Student: The target is a DUF293 domain protein: MELTDRQTDVLECIVSHYQSEESPISGDDIADAVGCHPGTVRSDLQGLSALDLVEGITGPKGGYKPTAEAYRALDDQSRDGTADLTLAHDYARTDVTVTEIDFTAVNHPEQCRARVAFADSIDEFGTGDPILVGPTPKTALVVGGEIEAIDHEANELELDVGRLEAPLTS

The starting nanobody is: QVQLAESGGGLVQPGGSLRLSCSASGGNTYFYVRGWYRQAPGKQRELVASIFNVKGSKTNYADSVKGRFTISRDNVEKRVYLEMNNLKPEDTAVYYCNAQSVRRSYWGQGTQVTVSS

Structure prediction before any mutation:
């Protein structure tokens, strides 16, 4: 699937808004965010909707939200540099490949921890940084949290997991 | 691909003001968050200010610059600005423009700001 630069900008706007605000974004707000005329954005949204990448939500709090396929479409647009999505600093993606996610403390009343291994250098990451890992290929699992520790020798980091998402069927 | 270019750095006396500008060109130019970071000699790079590309224009500032620095954006021109007022010697650093999307983070080459008598 190949998107134009403007279609990609609109889709990224919708995805990042939904990840941050957990609500649909209006066409006018998209136009403001991407710096384009509302008519241009409306045309882009029609195309994205036809590709099943966005869903229109009617009503006073309506707008556009991403579909599960939106995440794959954005990943395909950047596939030259990555196999998995990693985000840092308020959802910024990095060009690193995750090789393993291992949950190390999930049945603790105050903690949920994961160890994440990478194929590429993680020198750019720091403790306390927010990170999202995923979606994973088979189950579309997304793991979000703050970096608690970094093991440069093993090229691994440990997350204090605060968000764990996978597709729902109901 | 996407290129970020900083401008507006230089030498200024304590109490002075500077305005940094960062332009974005090439590729996809939508960014969910734009920011300024700085790195002083012998120190780690730190966030100075960030601005989210959402309704209401959420901003964050390092405690050391609150009330003195103001970040703003222009989505049509693809620019982000840092207004720096009442500059202090501890503000001396290389300032880096940063732009983030869901897919990647981008960095400028940096511009030197020196606050000295």
């Amino acid at each position: 699937m190949e998107l134009t630069d403007r279609q990609t900008d609109v889709l990224e706007c919708i995805v990042s808004h939904y990840q941050s605000e957990e609500s649909p974004i209006s066409g006018d707000d998209i136009a403001d965010a991407v710096g384009c005329h509302p008519g241009t954005v409306r045309s882009d949204l029609q195309g994205l909707s036809a590709l099943d990448l966005v869903e229109g939500i009617t009503g006073p709090k309506g707008g556009y939200k991403p579909t599960a396929e939106a995440y794959r479409a954005l990943d395909d647009q950047s596939r030259d540099g990555t196999a998995d999505l990693t985000l840092a600093h308020d959802y910024a993606r990095t060009d690193v490949t995750v090789t393993e996610i291992d949950f190390t403390a999930v049945n603790h009343p105050e903690q949920c921890r994961a160890r994440v291994a990478f194929a590429d250098s993680i020198d750019e990451f720091g403790t306390g940084d927010p990170i999202l890992v995923g979606p994973t290929p088979k189950t579309a699992l997304v793991v979000g949290g703050e970096i608690e520790a970094i093991d440069h020798e093993a090229n691994e980091l440990e997350l204090d997991v605060g968000r764990l998402e996978a597709p729902l069927t109901s | 691909q996407v290129q970020l270019a900083e401008s507006g750095g230089g030498l200024v006396q304590p109490g002075g003001s500077l305005r940094l500008s960062c332009s974005a060109s090439g590729g996809n130019t939508y960014f969910y968050v734009r920011g300024w970071y700085r790195q002083a000699p012998g120190k780690q790079r730190e966030l100075v200010a960030s601005i989210f590309n959402v309704k209401g224009s959420k901003t964050n500032y390092a405690d050391s610059v609150k009330g003195r620095f103001t970040i703003s954006r222009d989505n049509v021109e693809k620019r982000v600005y840092l207004e720096m007022n009442n500059l202090k010697p501890e503000d001396t650093a290389v300032y880096y423009c940063n732009a983030q999307s869901v897919r990647r983070s981008y960095w400028g080459q940096g511009t030197q700001v020196t606050v000295s008598s």

Tutor: Every structure and binding outcome here is predicted rather than measured.

Student: Numbering each chain sequentially, the first design changes binder Y to F at position 30 and Q to G at position 100. Is predicted binding stronger or weaker?

Tutor: Weaker. In the parent sequence, Y30 lies against target D9, E12, C13, A33 and V34 and hydrogen-bonds to S16, while Q100 touches target A92. The variant has no reliable placement, and neither substitution can be blamed alone.

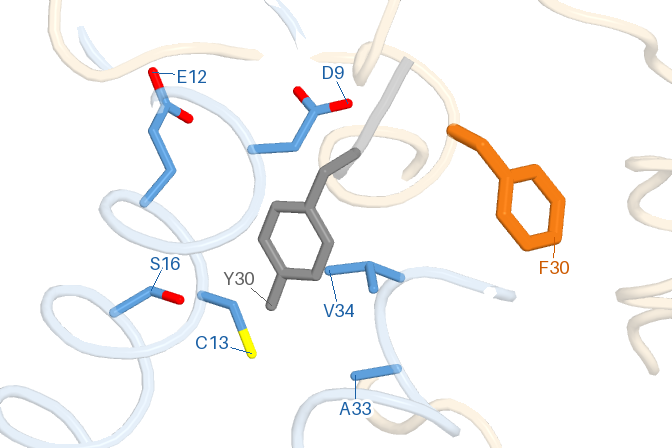
Y to F at position 30 is overlaid near target C13, S16 and V34, with the old side chain gray, the new orange and the target blue. Here and below, any dashes link polar atoms that lie close in one sampled model; the discussion ignores those that don't recur across predictions.

Student: What is the verdict on N to K at position 28 with V to E at position 102?

Tutor: Detrimental, by prediction. N28 hydrogen-bonds to target D5 and D9, and the V102 backbone to target E12. The variant cannot be placed confidently. Glutamate near E12 may be repelled, though the lysine could also matter.

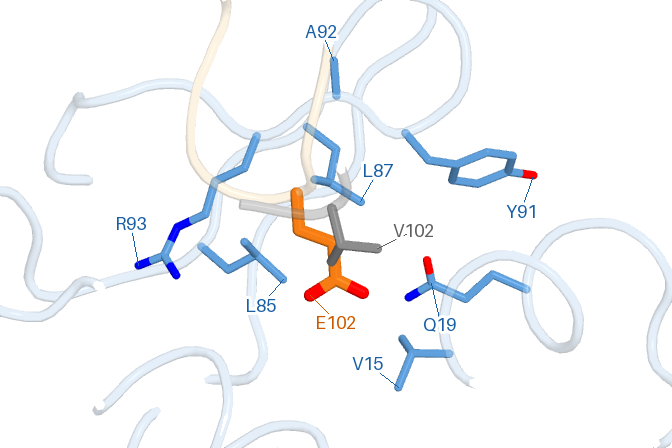
V to E at position 102 is overlaid near target V15, Q19 and Y91.

Student: Does N to S at position 28 with V to E at position 33 raise, lower or preserve predicted binding?

Tutor: It raises it, and both join the parent sequence. The shorter serine still touches target T8 and hydrogen-bonds to D9, but loses D5. Binder position 33 makes no steady contact either way. The binder shifts, dropping its Y30 hydrogen bond to target S16 and its links to target D90 and E21, so contacts don't explain the gain.

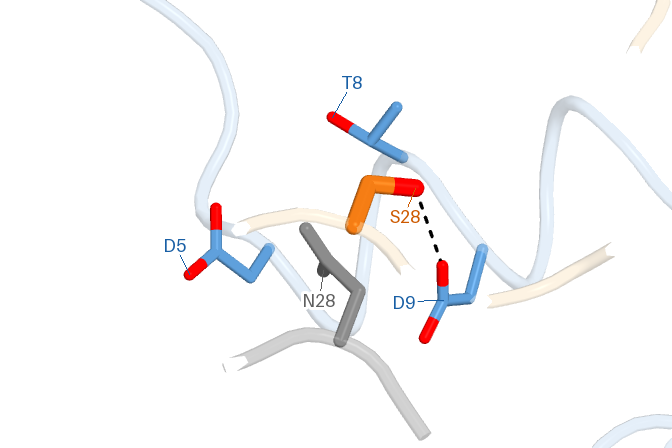
N to S at position 28 appears beside target D5, T8 and D9.

Student: Can S to T at position 28 out-bind the parent sequence?

Tutor: No, the prediction is a tie, so serine stays. Threonine, one methyl larger, rests against target D5, T8 and D9 but loses the D9 hydrogen bond. New bonds from binder T29 to target D9 and binder Y30 to target S16 may compensate.

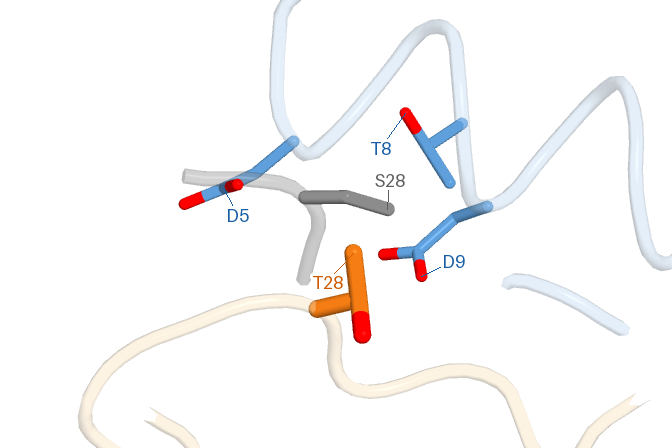
S to T at position 28 appears beside target D5, T8 and D9.

Student: Stronger or weaker with Y to L at position 30, V to R at position 102 and R to Q at position 104?

Tutor: Far weaker in prediction, with no dependable pose. This removes the ring lying on target C13 and V34 and puts a long, charged chain where valine fits against target E12, V15 and S16. Either may hurt more than replacing R104, which only grazes target D80 and G81.

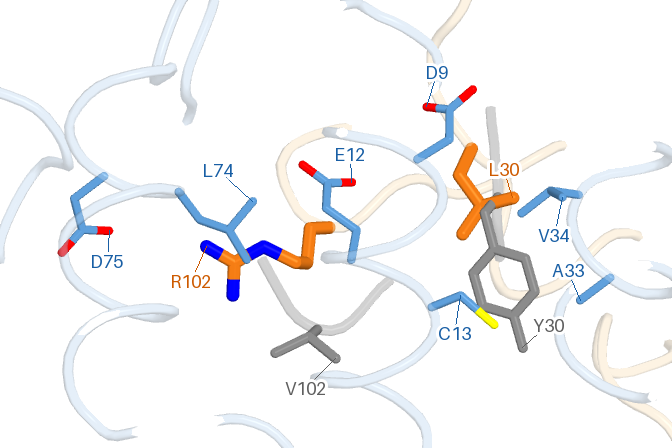
Y to L at position 30 and V to R at position 102 appear with target E12, C13 and L74.

Student: Your verdict on Y to V at position 32?

Tutor: Predicted to be detrimental. This CDR1 tyrosine leans on target S16, which valine hardly reaches. The binder shifts, Y30 gains a bond to target S16 but leaves V34, and V102 loses its backbone bond to target E12. The ring probably helps seat both loops.

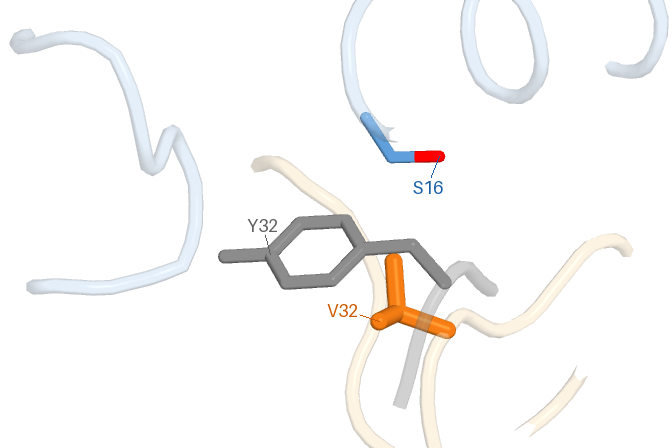
Y to V at position 32 appears beside target S16.

Student: Does N to A at position 53 raise, lower or preserve predicted binding?

Tutor: It raises it, and alanine is kept. This CDR2 residue gives up a hydrogen bond to the target's A33 backbone and now just brushes A33, while neighboring V54 gains contact with target I25. A smaller side chain may let that hydrophobic pair meet.

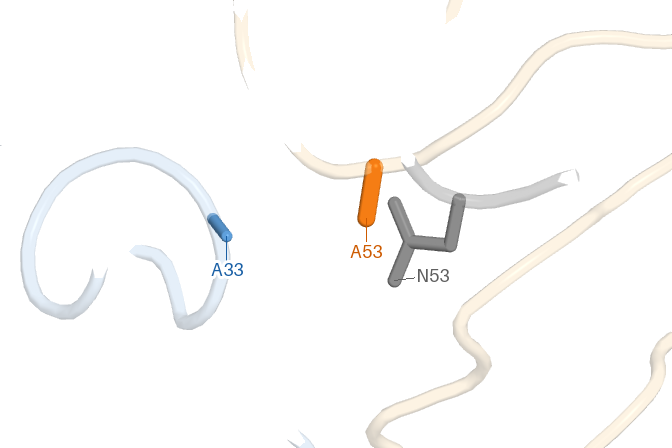
N to A at position 53 appears beside target A33.

Student: Can Y to D at position 30, V to A at position 102 and R to Y at position 104 out-bind the parent sequence?

Tutor: No, the design is predicted to fall far short, with no trustworthy placement. Aspartate replaces a ring beside target D9 and E12, plausibly inviting repulsion. Alanine offers less surface than valine to target V15 and L74. R104 has no steady contact to lose.

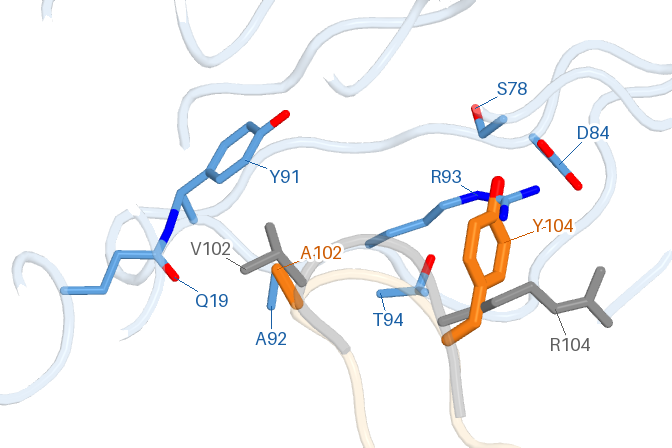
V to A at position 102 and R to Y at position 104 are overlaid near target Q19, S78 and Y91.

Student: Stronger or weaker with V to F at position 54?

Tutor: Weaker, as modelled. Valine touches target I25; phenylalanine also reaches S16 and H17, and binder Y30 gains a bond to target S16. Yet the binder shifts, suggesting that the ring is awkward to accommodate in this sequence.

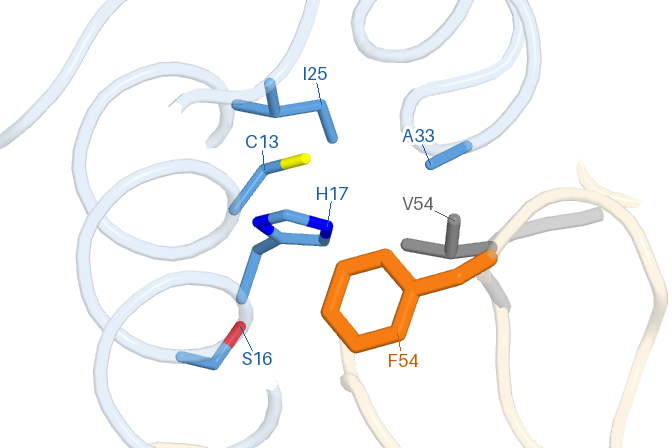
V to F at position 54 is overlaid near target S16, H17 and I25.

Student: And the verdict on Y to F at position 30 alone?

Tutor: Neutral in prediction, so tyrosine stays. Phenylalanine covers the same target residues, though the backbone bond to D9 goes. Binder Y32 gains target H17, and binder V54 trades target I25 for D29. The hydroxyl seems dispensable, which casts suspicion on G100 in the first design.

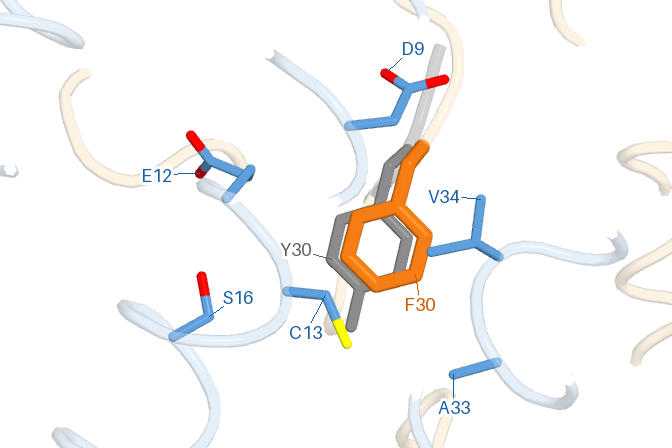
Y to F at position 30 appears among target D9, C13 and V34.

Student: Does A to S at position 53 with V to I at position 54 raise, lower or preserve predicted binding?

Tutor: It preserves it, and neither is kept. Serine skims target A33 as alanine does. Isoleucine exchanges valine's packing against target I25 for glancing contacts with C13, I25 and A33, apparently an even trade.

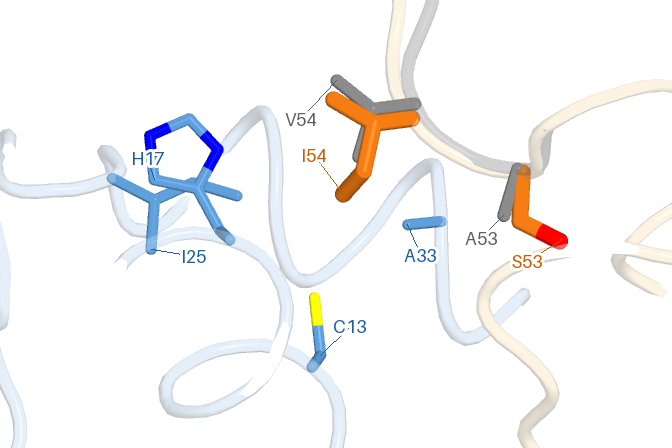
A to S at position 53 and V to I at position 54 are overlaid near target C13, I25 and A33.

Student: Can Y to F at position 30, F to S at position 52 and V to F at position 54 out-bind the parent sequence?

Tutor: Yes, it is predicted to, and all three carry forward. F30 retains tyrosine's contacts, while F54 spreads from target I25 onto S16, H17 and A33. Position 52 has no steady target contact before or after. Since F54 alone does worse and F30 alone ties, the benefit seems to depend on context: perhaps the smaller S52 or the missing hydroxyl makes room for the new ring.

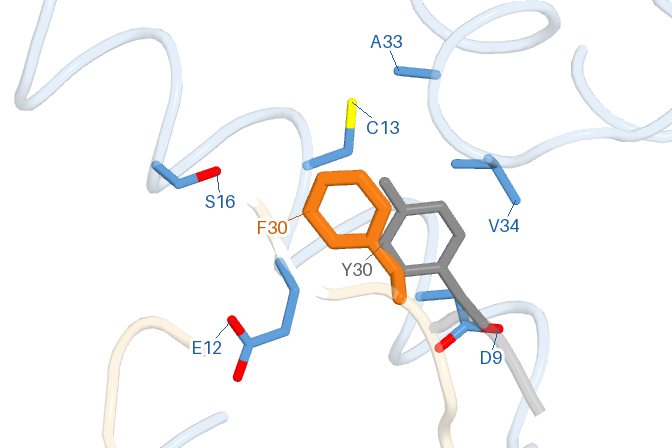
Y to F at position 30 appears among target E12, C13 and A33.

Student: Stronger or weaker with T to V at position 29?

Tutor: Far weaker by prediction, with no reliable pose. T29 bonds to target D9 through its backbone, which valine also has, so that contact doesn't explain it. The side chains are similar in size, so threonine's hydroxyl may support the shape of CDR1.

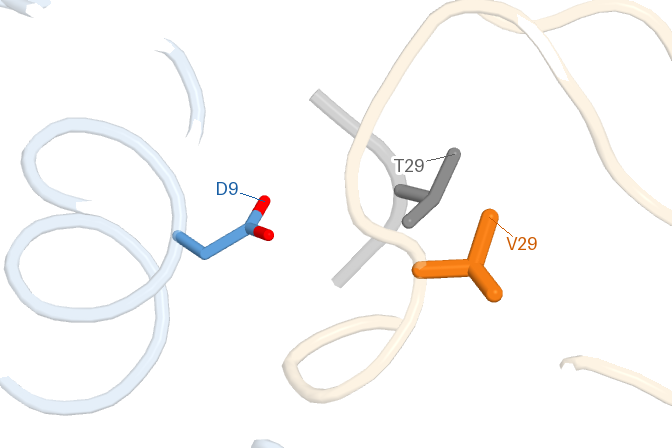
T to V at position 29 is overlaid near target D9.

Student: What is the verdict on R to Y at position 103?

Tutor: Neutral, as computed, so arginine stays. Both touch target L74 from CDR3. Tyrosine adds target D75 and a hydrogen bond to the Y71 backbone, but the binder shifts and the extra contacts bring no clear advantage.

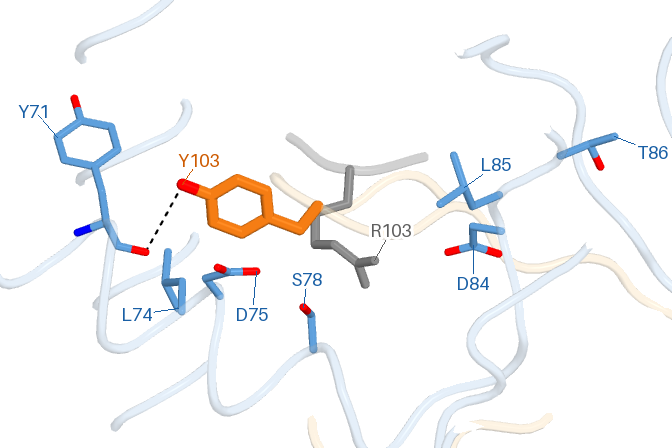
R to Y at position 103 appears beside target Y71, L74 and D75.

Student: Do S to Y at position 28, A to H at position 53 and F to L at position 54 raise, lower or preserve predicted binding?

Tutor: They lower it greatly. Y28 reaches target E12 as well as T8, and H53 presses on target A33, but L54 keeps only target H17. The binder moves, bringing its K55 against target E21. Added bulk at two small positions and the lost ring could each contribute.

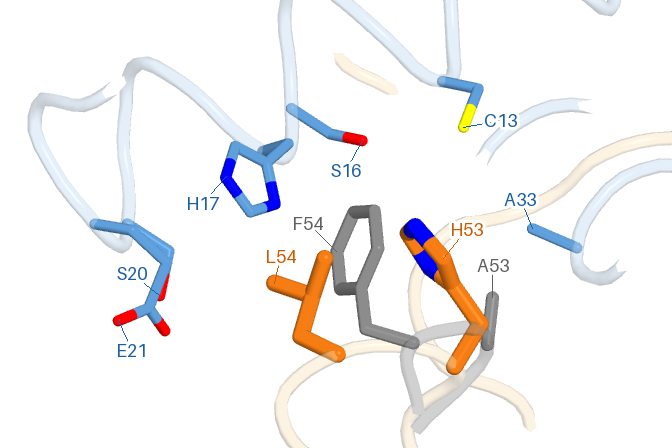
A to H at position 53 and F to L at position 54 are overlaid near target S16, H17 and A33.

Student: Which design is best overall?

Tutor: The one carrying S28, F30, E33, S52, A53 and F54. Its predicted binding is far better than the start's, with moderate confidence in the interface: QVQLAESGGGLVQPGGSLRLSCSASGGSTFFYERGWYRQAPGKQRELVASISAFKGSKTNYADSVKGRFTISRDNVEKRVYLEMNNLKPEDTAVYYCNAQSVRRSYWGQGTQVTVSS

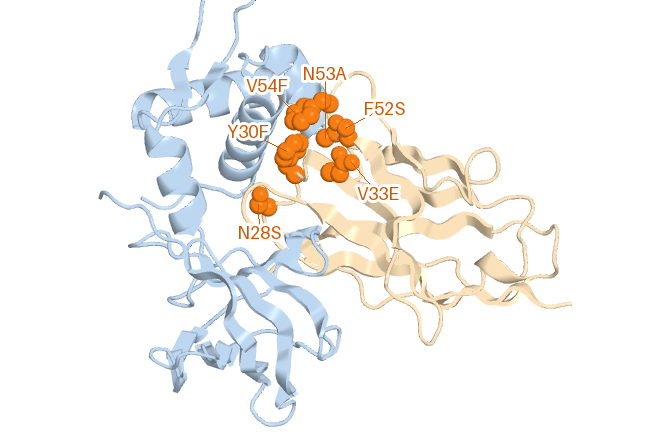
The final complex shows the target in pale blue, the binder in pale orange and the substituted side chains as orange spheres.

Student: What does this target want from a binder?

Tutor: The predictions favor an aromatic ring at binder position 30 against target D9, E12, C13, A33 and V34, supported by T29 and by Y32 on target S16. Compact V102 fits against target E12, V15, S16 and L74, though it is never changed alone. Framework N75, V76 and K78 contact target residues 32 to 35 and remain untested.

They also favor small residues at binder positions 28 and 53, and F54 across target S16, H17, I25 and A33 when accompanied by F30 and S52. They argue against valine at 29 or 32, F54 on its own, and combinations that remove the ring at 30, put charge at 102 or add bulk at 28 and 53.